Scientist: The target is a Trm112 family protein from a Planctomycetales bacterium, with this sequence: MDDQWLATLRCPVSGQNLRRMTGDEHRALNEQIVAGTVFTRVGTRVQQPIDDGLCTLDGNWLYPIVAAIPQLVAAEAIELTARQSASPPVPDNSMKEVRER

The starting minibinder is: SFRESLEIHLENVGILEMMLAHAQAKAAAGEDTPKTRRSIAAAKRNIKRILDYVARTTREYLAAQ

This is the structural model for those sequences.
Amino acid sequence: MDDQWLATLRCPVSGQNLRRMTGDEHRALNEQIVAGTVFTRVGTRVQQPIDDGLCTLDGNWLYPIVAAIPQLVAAEAIELTARQSASPPVPDNSMKEVRER
Amino acid sequence: SFRESLEIHLENVGILEMMLAHAQAKAAAGEDTPKTRRSIAAAKRNIKRILDYVARTTREYLAAQ
Repeated sequence: MDDQWLATLRCPVSGQNLRRMTGDEHRALNEQIVAGTVFTRVGTRVQQPIDDGLCTLDGNWLYPIVAAIPQLVAAEAIELTARQSASPPVPDNSMKEVRER
Repeated sequence: SFRESLEIHLENVGILEMMLAHAQAKAAAGEDTPKTRRSIAAAKRNIKRILDYVARTTREYLAAQ
């Protein structure tokens, strides 16, 4: 994918610019996907490792690249678990029972 | 906000349409490979999914007014 296109794309969830994830981020994410702990914004579990992706600068949201095309629907954005456990169904005993932003 | 998300989705569609046109031009110029065909299909699917999502969320937003 040409860097020119990357510079113009924006995250439809947060409005942030997007970047390629690093090799370390890619490896860590795929390990979490295999462990079954990665979910989309709407709660669908990610079942397959990804080949490539674009993430927000703050590292909260990721959009997979499929056949050199980023998949840019807000509902299908992958939530990166570096965020708090405020939204995921994972029972991490978070103290936040009421969502707070 | 709804408006900001809508605007960003539509801006991204414009960019995806340019990427689709680029891939289609490659296929027409003799690079009609399985990789190029997958990129064309992926771009069309993503554009359609974005537009369907925008249409649905716009109807939901208007119904809630």

All structures and effects discussed here come from computation rather than experiment.

What does Glu4Arg do, in the binder's first helix? The glutamate has no stable contact with the target.

Colleague: Predicted affinity is higher, so this mutant becomes the working design. The new arginine lies near the target's Arg10. Two positive charges would ordinarily repel, so the contacts do not explain the gain.

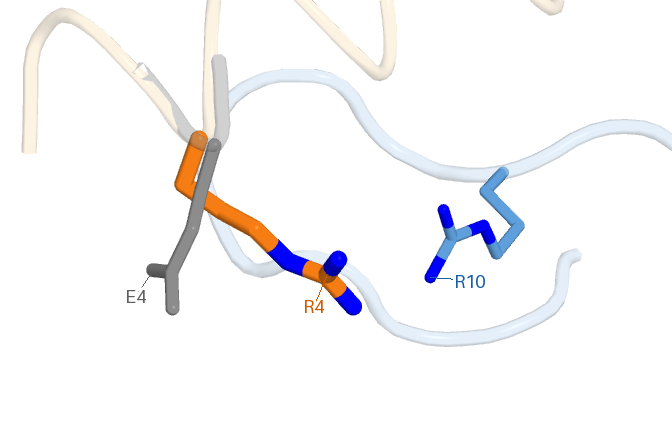
Glu4Arg beside target Arg10, with the old side chain in gray, the new one in orange and the target's residues in blue. Dashes in these pictures mark polar contacts in a single prediction; the text goes by what most predictions agree on, which may be fewer bonds.

Scientist: On the same helix, binder Ile15 rests against the target's Trp5, Thr8 and Leu9. How does Ile15Val fare?

Colleague: It is predicted to be neutral, and isoleucine stays. Valine meets the same residues, while binder Asn46 picks up contact with target Ile69. A smaller branched side chain appears sufficient for this patch.

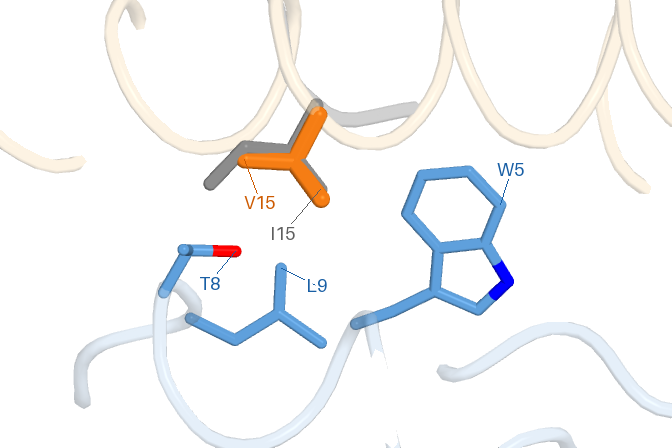
Ile15Val with target Trp5, Thr8 and Leu9.

Scientist: Binder Glu11, also in the first helix, forms a salt bridge with target Arg10. What happens with Glu11Gln?

Colleague: Predicted affinity hardly changes, so the mutation is not kept. Glutamine makes no lasting target contact, and binder Arg4 is no longer near target Arg10. The salt bridge may contribute little, or reduced repulsion may offset its loss.

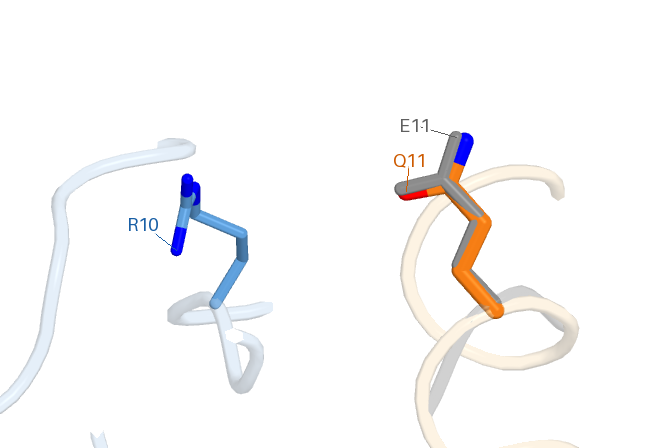
Glu11Gln with target Arg10.

Scientist: And Leu16Arg? This first-helix leucine only grazes the target's Ile69 and Pro70.

Colleague: That brings a large predicted loss, and leucine stays. Arginine makes only slight contact with target Leu9, Ile69, Pro70 and Leu72. Binder Ser39 and Asn46 lose their hydrogen bonds to the target backbone, and Asn46 trades packing on target Gln71 for Ile69, while binder Arg49 gains a hydrogen bond to Gln71. A long, charged side chain probably fits poorly among these nonpolar residues and disturbs its neighbors.

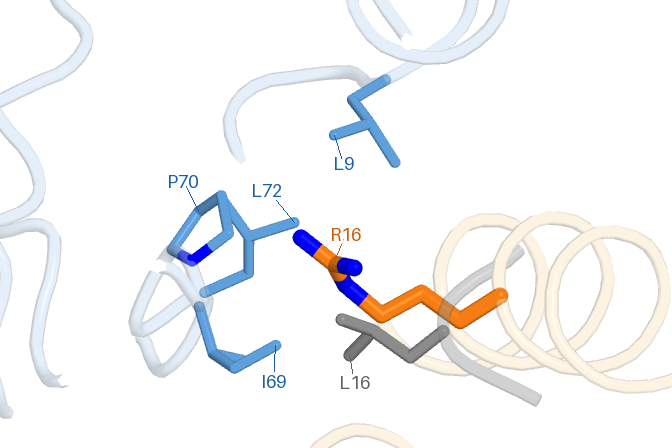
Leu16Arg with target Leu9, Ile69, Pro70 and Leu72.

Scientist: In the binder's second helix, Tyr53 lies against target Val73, Ala74 and Ala75. What about Tyr53Gln?

Colleague: The mutant is predicted to bind more weakly and is set aside. Glutamine scarcely reaches those residues, and packing is also lost between binder His9 and target Ala74, and between binder His22 and target Trp5. The broad aromatic ring likely covers this nonpolar surface better than a flexible amide can.

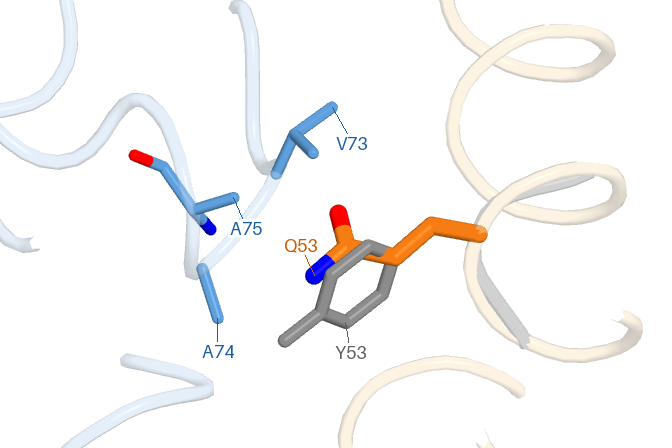
Tyr53Gln with target Val73, Ala74 and Ala75, the old binder overlaid on the new pose.

Scientist: Binder Ser39, in the second helix, hydrogen bonds to the backbone of target Ala67. What does Ser39Thr give?

Colleague: A predicted gain, and it joins Glu4Arg in the working design. Threonine keeps the hydrogen bond and adds packing against target Ile69, which binder Asn46 now contacts too. The likely advantage is that its extra methyl group supplies nonpolar contact without sacrificing the hydroxyl.

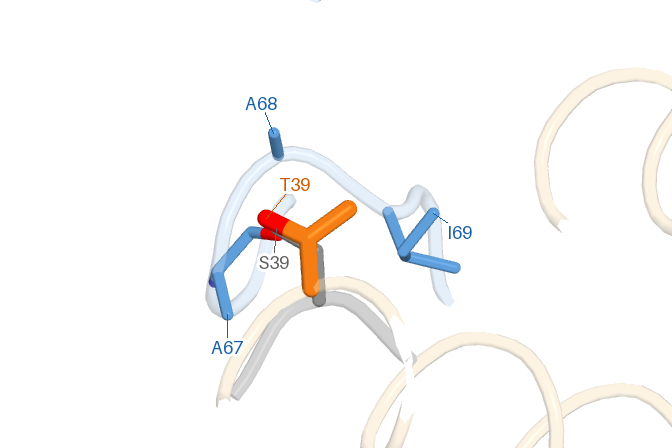
Ser39Thr with target Ala67, Ala68 and Ile69.

Scientist: Back at binder Ile15, against target Trp5, Thr8 and Leu9, what is the effect of Ile15Thr?

Colleague: It is predicted to be tolerated, with no advantage, so the working design stands. Threonine still contacts target Trp5 and Leu9 and forms a hydrogen bond to Thr8. That bond may compensate for the smaller nonpolar surface.

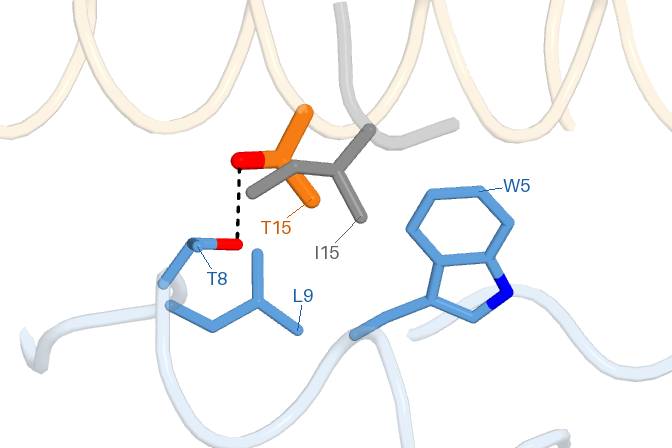
Ile15Thr with target Trp5, Thr8 and Leu9.

Scientist: With isoleucine still on that patch, how does Ile15Val behave now that the binder carries Thr39?

Colleague: Predicted affinity is again about the same, and isoleucine is retained. Valine preserves the same contacts. Isoleucine, valine and threonine all branch close to the backbone, and that shared shape may be enough here.

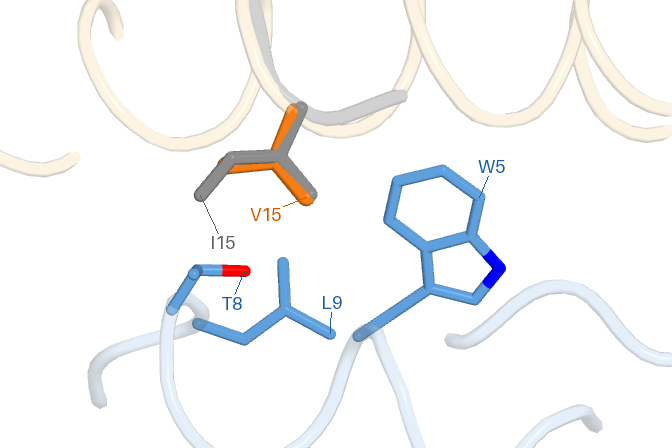
Ile15Val against target Trp5, Thr8 and Leu9.

Scientist: Binder Ile8, in the first helix, sits against target Arg10 and Pro12. What about Ile8Val?

Colleague: The prediction is neutral, and the mutation is not carried forward. Valine reaches both target residues, which suggests that isoleucine's extra carbon adds little.

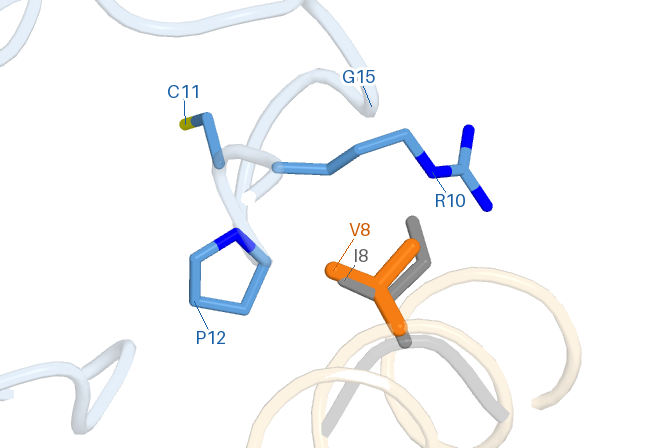
Ile8Val with target Arg10, Cys11, Pro12 and Gly15.

Scientist: Binder Thr39 has its hydrogen bond to target Ala67 and its packing against Ile69. What follows from Thr39Glu?

Colleague: Predicted affinity is much lower, so threonine stays. Glutamate loses both interactions and merely brushes target Ala67, Ala68 and Ile69. Serine and threonine can donate a hydrogen bond, whereas a charged carboxylate cannot and is costly to withdraw from water. That probably makes it a poor match for this loop.

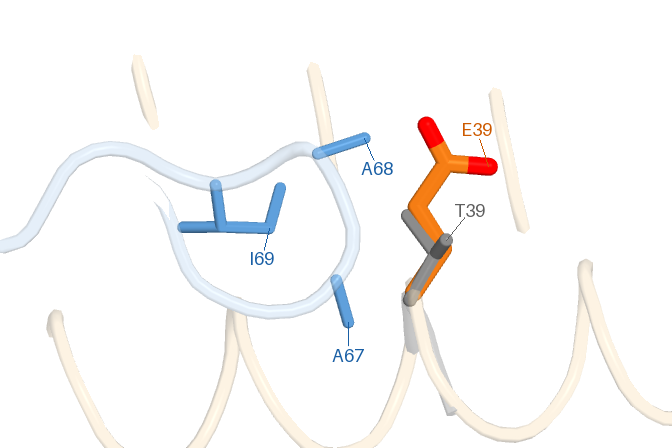
Thr39Glu with target Ala67, Ala68 and Ile69.

Scientist: One helical turn along, binder Ala43 also touches target Ile69. How does Ala43Ser do?

Colleague: It is predicted to be deleterious, and alanine is kept. Serine still touches Ile69. Elsewhere, binder Leu16 gains packing against target Pro70, while binder Ile15 loses it with target Trp5. A hydroxyl may be unfavorable beside a hydrophobic side chain, with no hydrogen bond to the target in return.

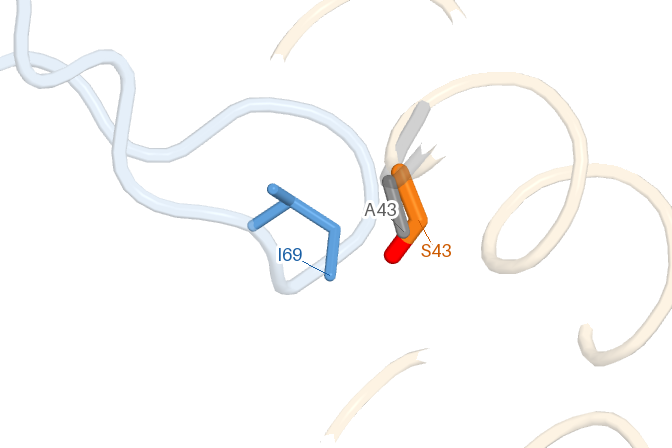
Ala43Ser with target Ile69.

Scientist: In the first helix, binder Ser5 hydrogen bonds to the backbone of target Pro12. What does Ser5Ala change?

Colleague: Very little in predicted affinity, and the working design keeps serine. Alanine gives up the hydrogen bond and has only glancing contact with Pro12. The bond seems to be worth little, perhaps because water can take its place.

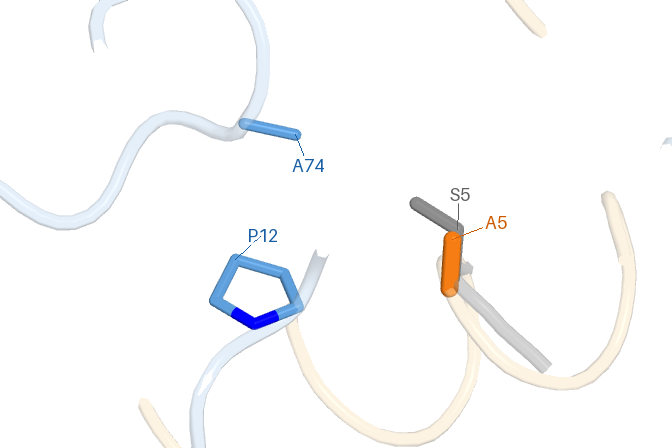
Ser5Ala with target Pro12 and Ala74.

Scientist: Further along that helix, binder His22 leans on target Trp5. How does His22Ser compare?

Colleague: It is predicted to bind about as tightly, and histidine remains. Serine hardly reaches the tryptophan, so this contact is probably dispensable.

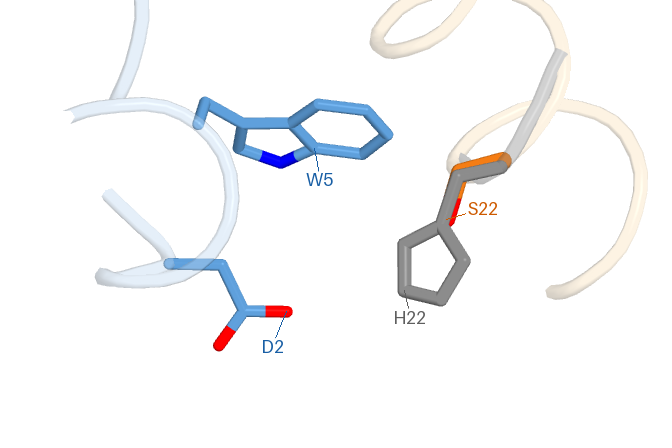
His22Ser with target Asp2 and Trp5.

Scientist: Binder Met18, a turn earlier, also contacts target Trp5. What about Met18Leu?

Colleague: There is no clear predicted gain or loss, so methionine stays. Leucine rests on Trp5 as well, and either hydrophobic side chain seems able to cover the ring.

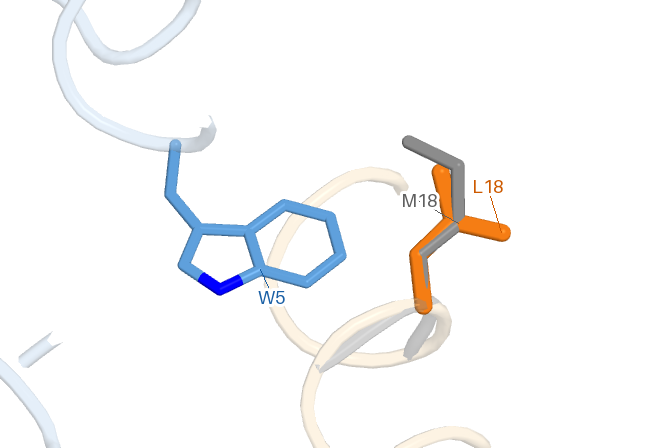
Met18Leu with target Trp5.

Scientist: Returning to binder Leu16 and its faint contact with target Ile69 and Pro70, what does Leu16Met do?

Colleague: It is predicted to be neutral and is not adopted. Methionine settles against target Pro70 and Leu72, though the fuller contact brings no evident benefit. Taken with the arginine mutant, this suggests that nonpolar character matters more here than exact shape.

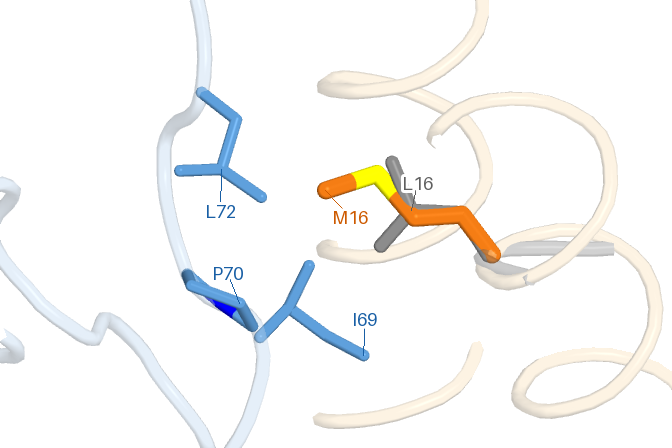
Leu16Met with target Ile69, Pro70 and Leu72.

Scientist: In the working design's second helix, Asn46 contacts target Ile69 and Gln71 and hydrogen bonds to the latter. What happens with Asn46Gln?

Colleague: The mutant is predicted to bind more tightly and becomes the working design. Glutamine keeps the packing against both residues but loses the hydrogen bond, and binder Leu16 now rests on target Pro70. The longer side chain may let the surfaces fit together better, although the contacts alone do not establish why.

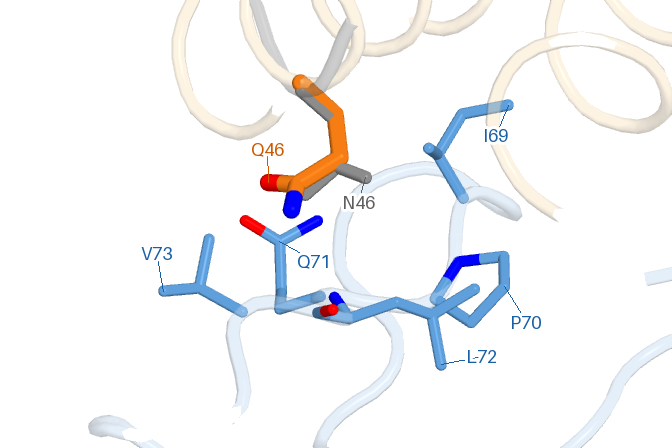
Asn46Gln with target Ile69, Pro70, Gln71, Leu72 and Val73.

Scientist: Binder His9, in the first helix, lies against target Pro12 and Ala74 and hydrogen bonds to the Ala74 backbone. What is the result of His9Tyr?

Colleague: It is predicted to be damaging, so histidine is retained. Tyrosine keeps the hydrogen bond and the Pro12 contact but loses packing against Ala74. Binder Ser5 loses its bond to target Pro12, and binder Tyr53 loses packing with target Ala74 and Ala75, while binder Arg49 gains contact with target Val73. The larger ring probably crowds the site and displaces its neighbors.

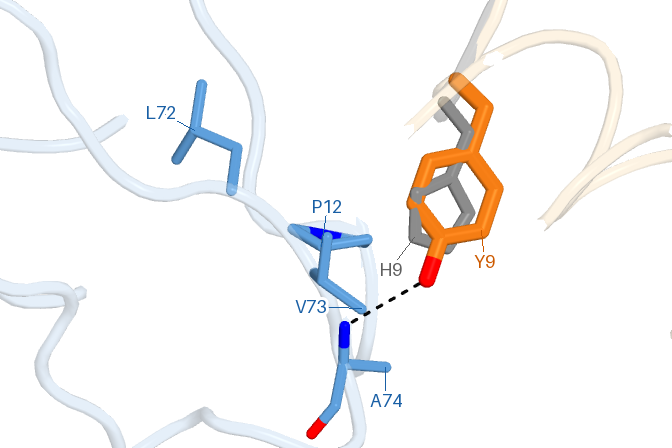
His9Tyr with target Pro12, Leu72, Val73 and Ala74.

Scientist: Binder Ala42, in the second helix, touches target Ile69. How does Ala42Arg fare?

Colleague: Predicted affinity is essentially unchanged, and alanine stays. Arginine keeps that contact and extends to target Val66 and Ala67. The cost of restraining a long, flexible side chain may cancel the added packing.

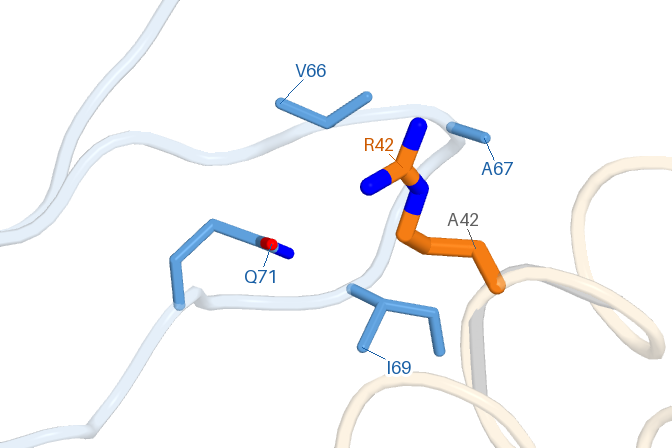
Ala42Arg with target Val66, Ala67, Ile69 and Gln71.

Scientist: Which design is best overall?

Colleague: The one carrying Glu4Arg + Ser39Thr + Asn46Gln. Its predicted affinity is much higher than that of the starting design, and its interface is modelled with confidence. Its sequence is: SFRRSLEIHLENVGILEMMLAHAQAKAAAGEDTPKTRRTIAAAKRQIKRILDYVARTTREYLAAQ

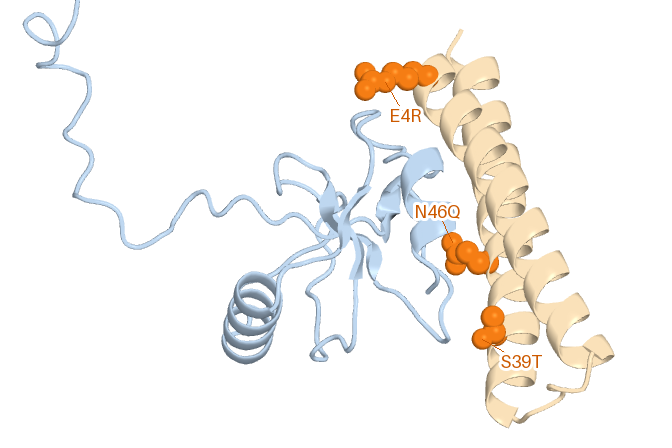
The whole final complex, with the target in pale blue, the binder in pale orange and the side chains that differ from the start as orange spheres.

Scientist: What does this target want from a binder?

Colleague: The predictions favor two helices that cover its nonpolar patches and hydrogen bond to its backbone. On the binder's second helix, positions 39, 42, 43 and 46 gather around target Ile69. The preferred side chains are threonine at 39, offering both a hydroxyl and a methyl, alanine at 43 and glutamine at 46, while 42 has room for something longer. Tyrosine is favored at 53, over target Val73 to Ala75.

On the binder's first helix, the predictions favor histidine at 9, a nonpolar residue such as leucine or methionine at 16, and arginine at 4. In the final model that arginine hydrogen bonds to the backbone of target Ser14, but the bond is not seen when the mutation first appears, so its role is uncertain. Binder positions 5, 8, 11, 15, 18 and 22 tolerate the single mutations tried. Binder Asn12, Met19 and Ile50 also contact the target, but their importance is untested.

The predictions argue against arginine at binder position 16 and glutamate at 39 most strongly, and also against serine at 43, glutamine at 53 and tyrosine at 9. Extra contacts alone do not reliably raise predicted affinity, and matching each side chain's size and polarity to the surface it faces appears to matter more.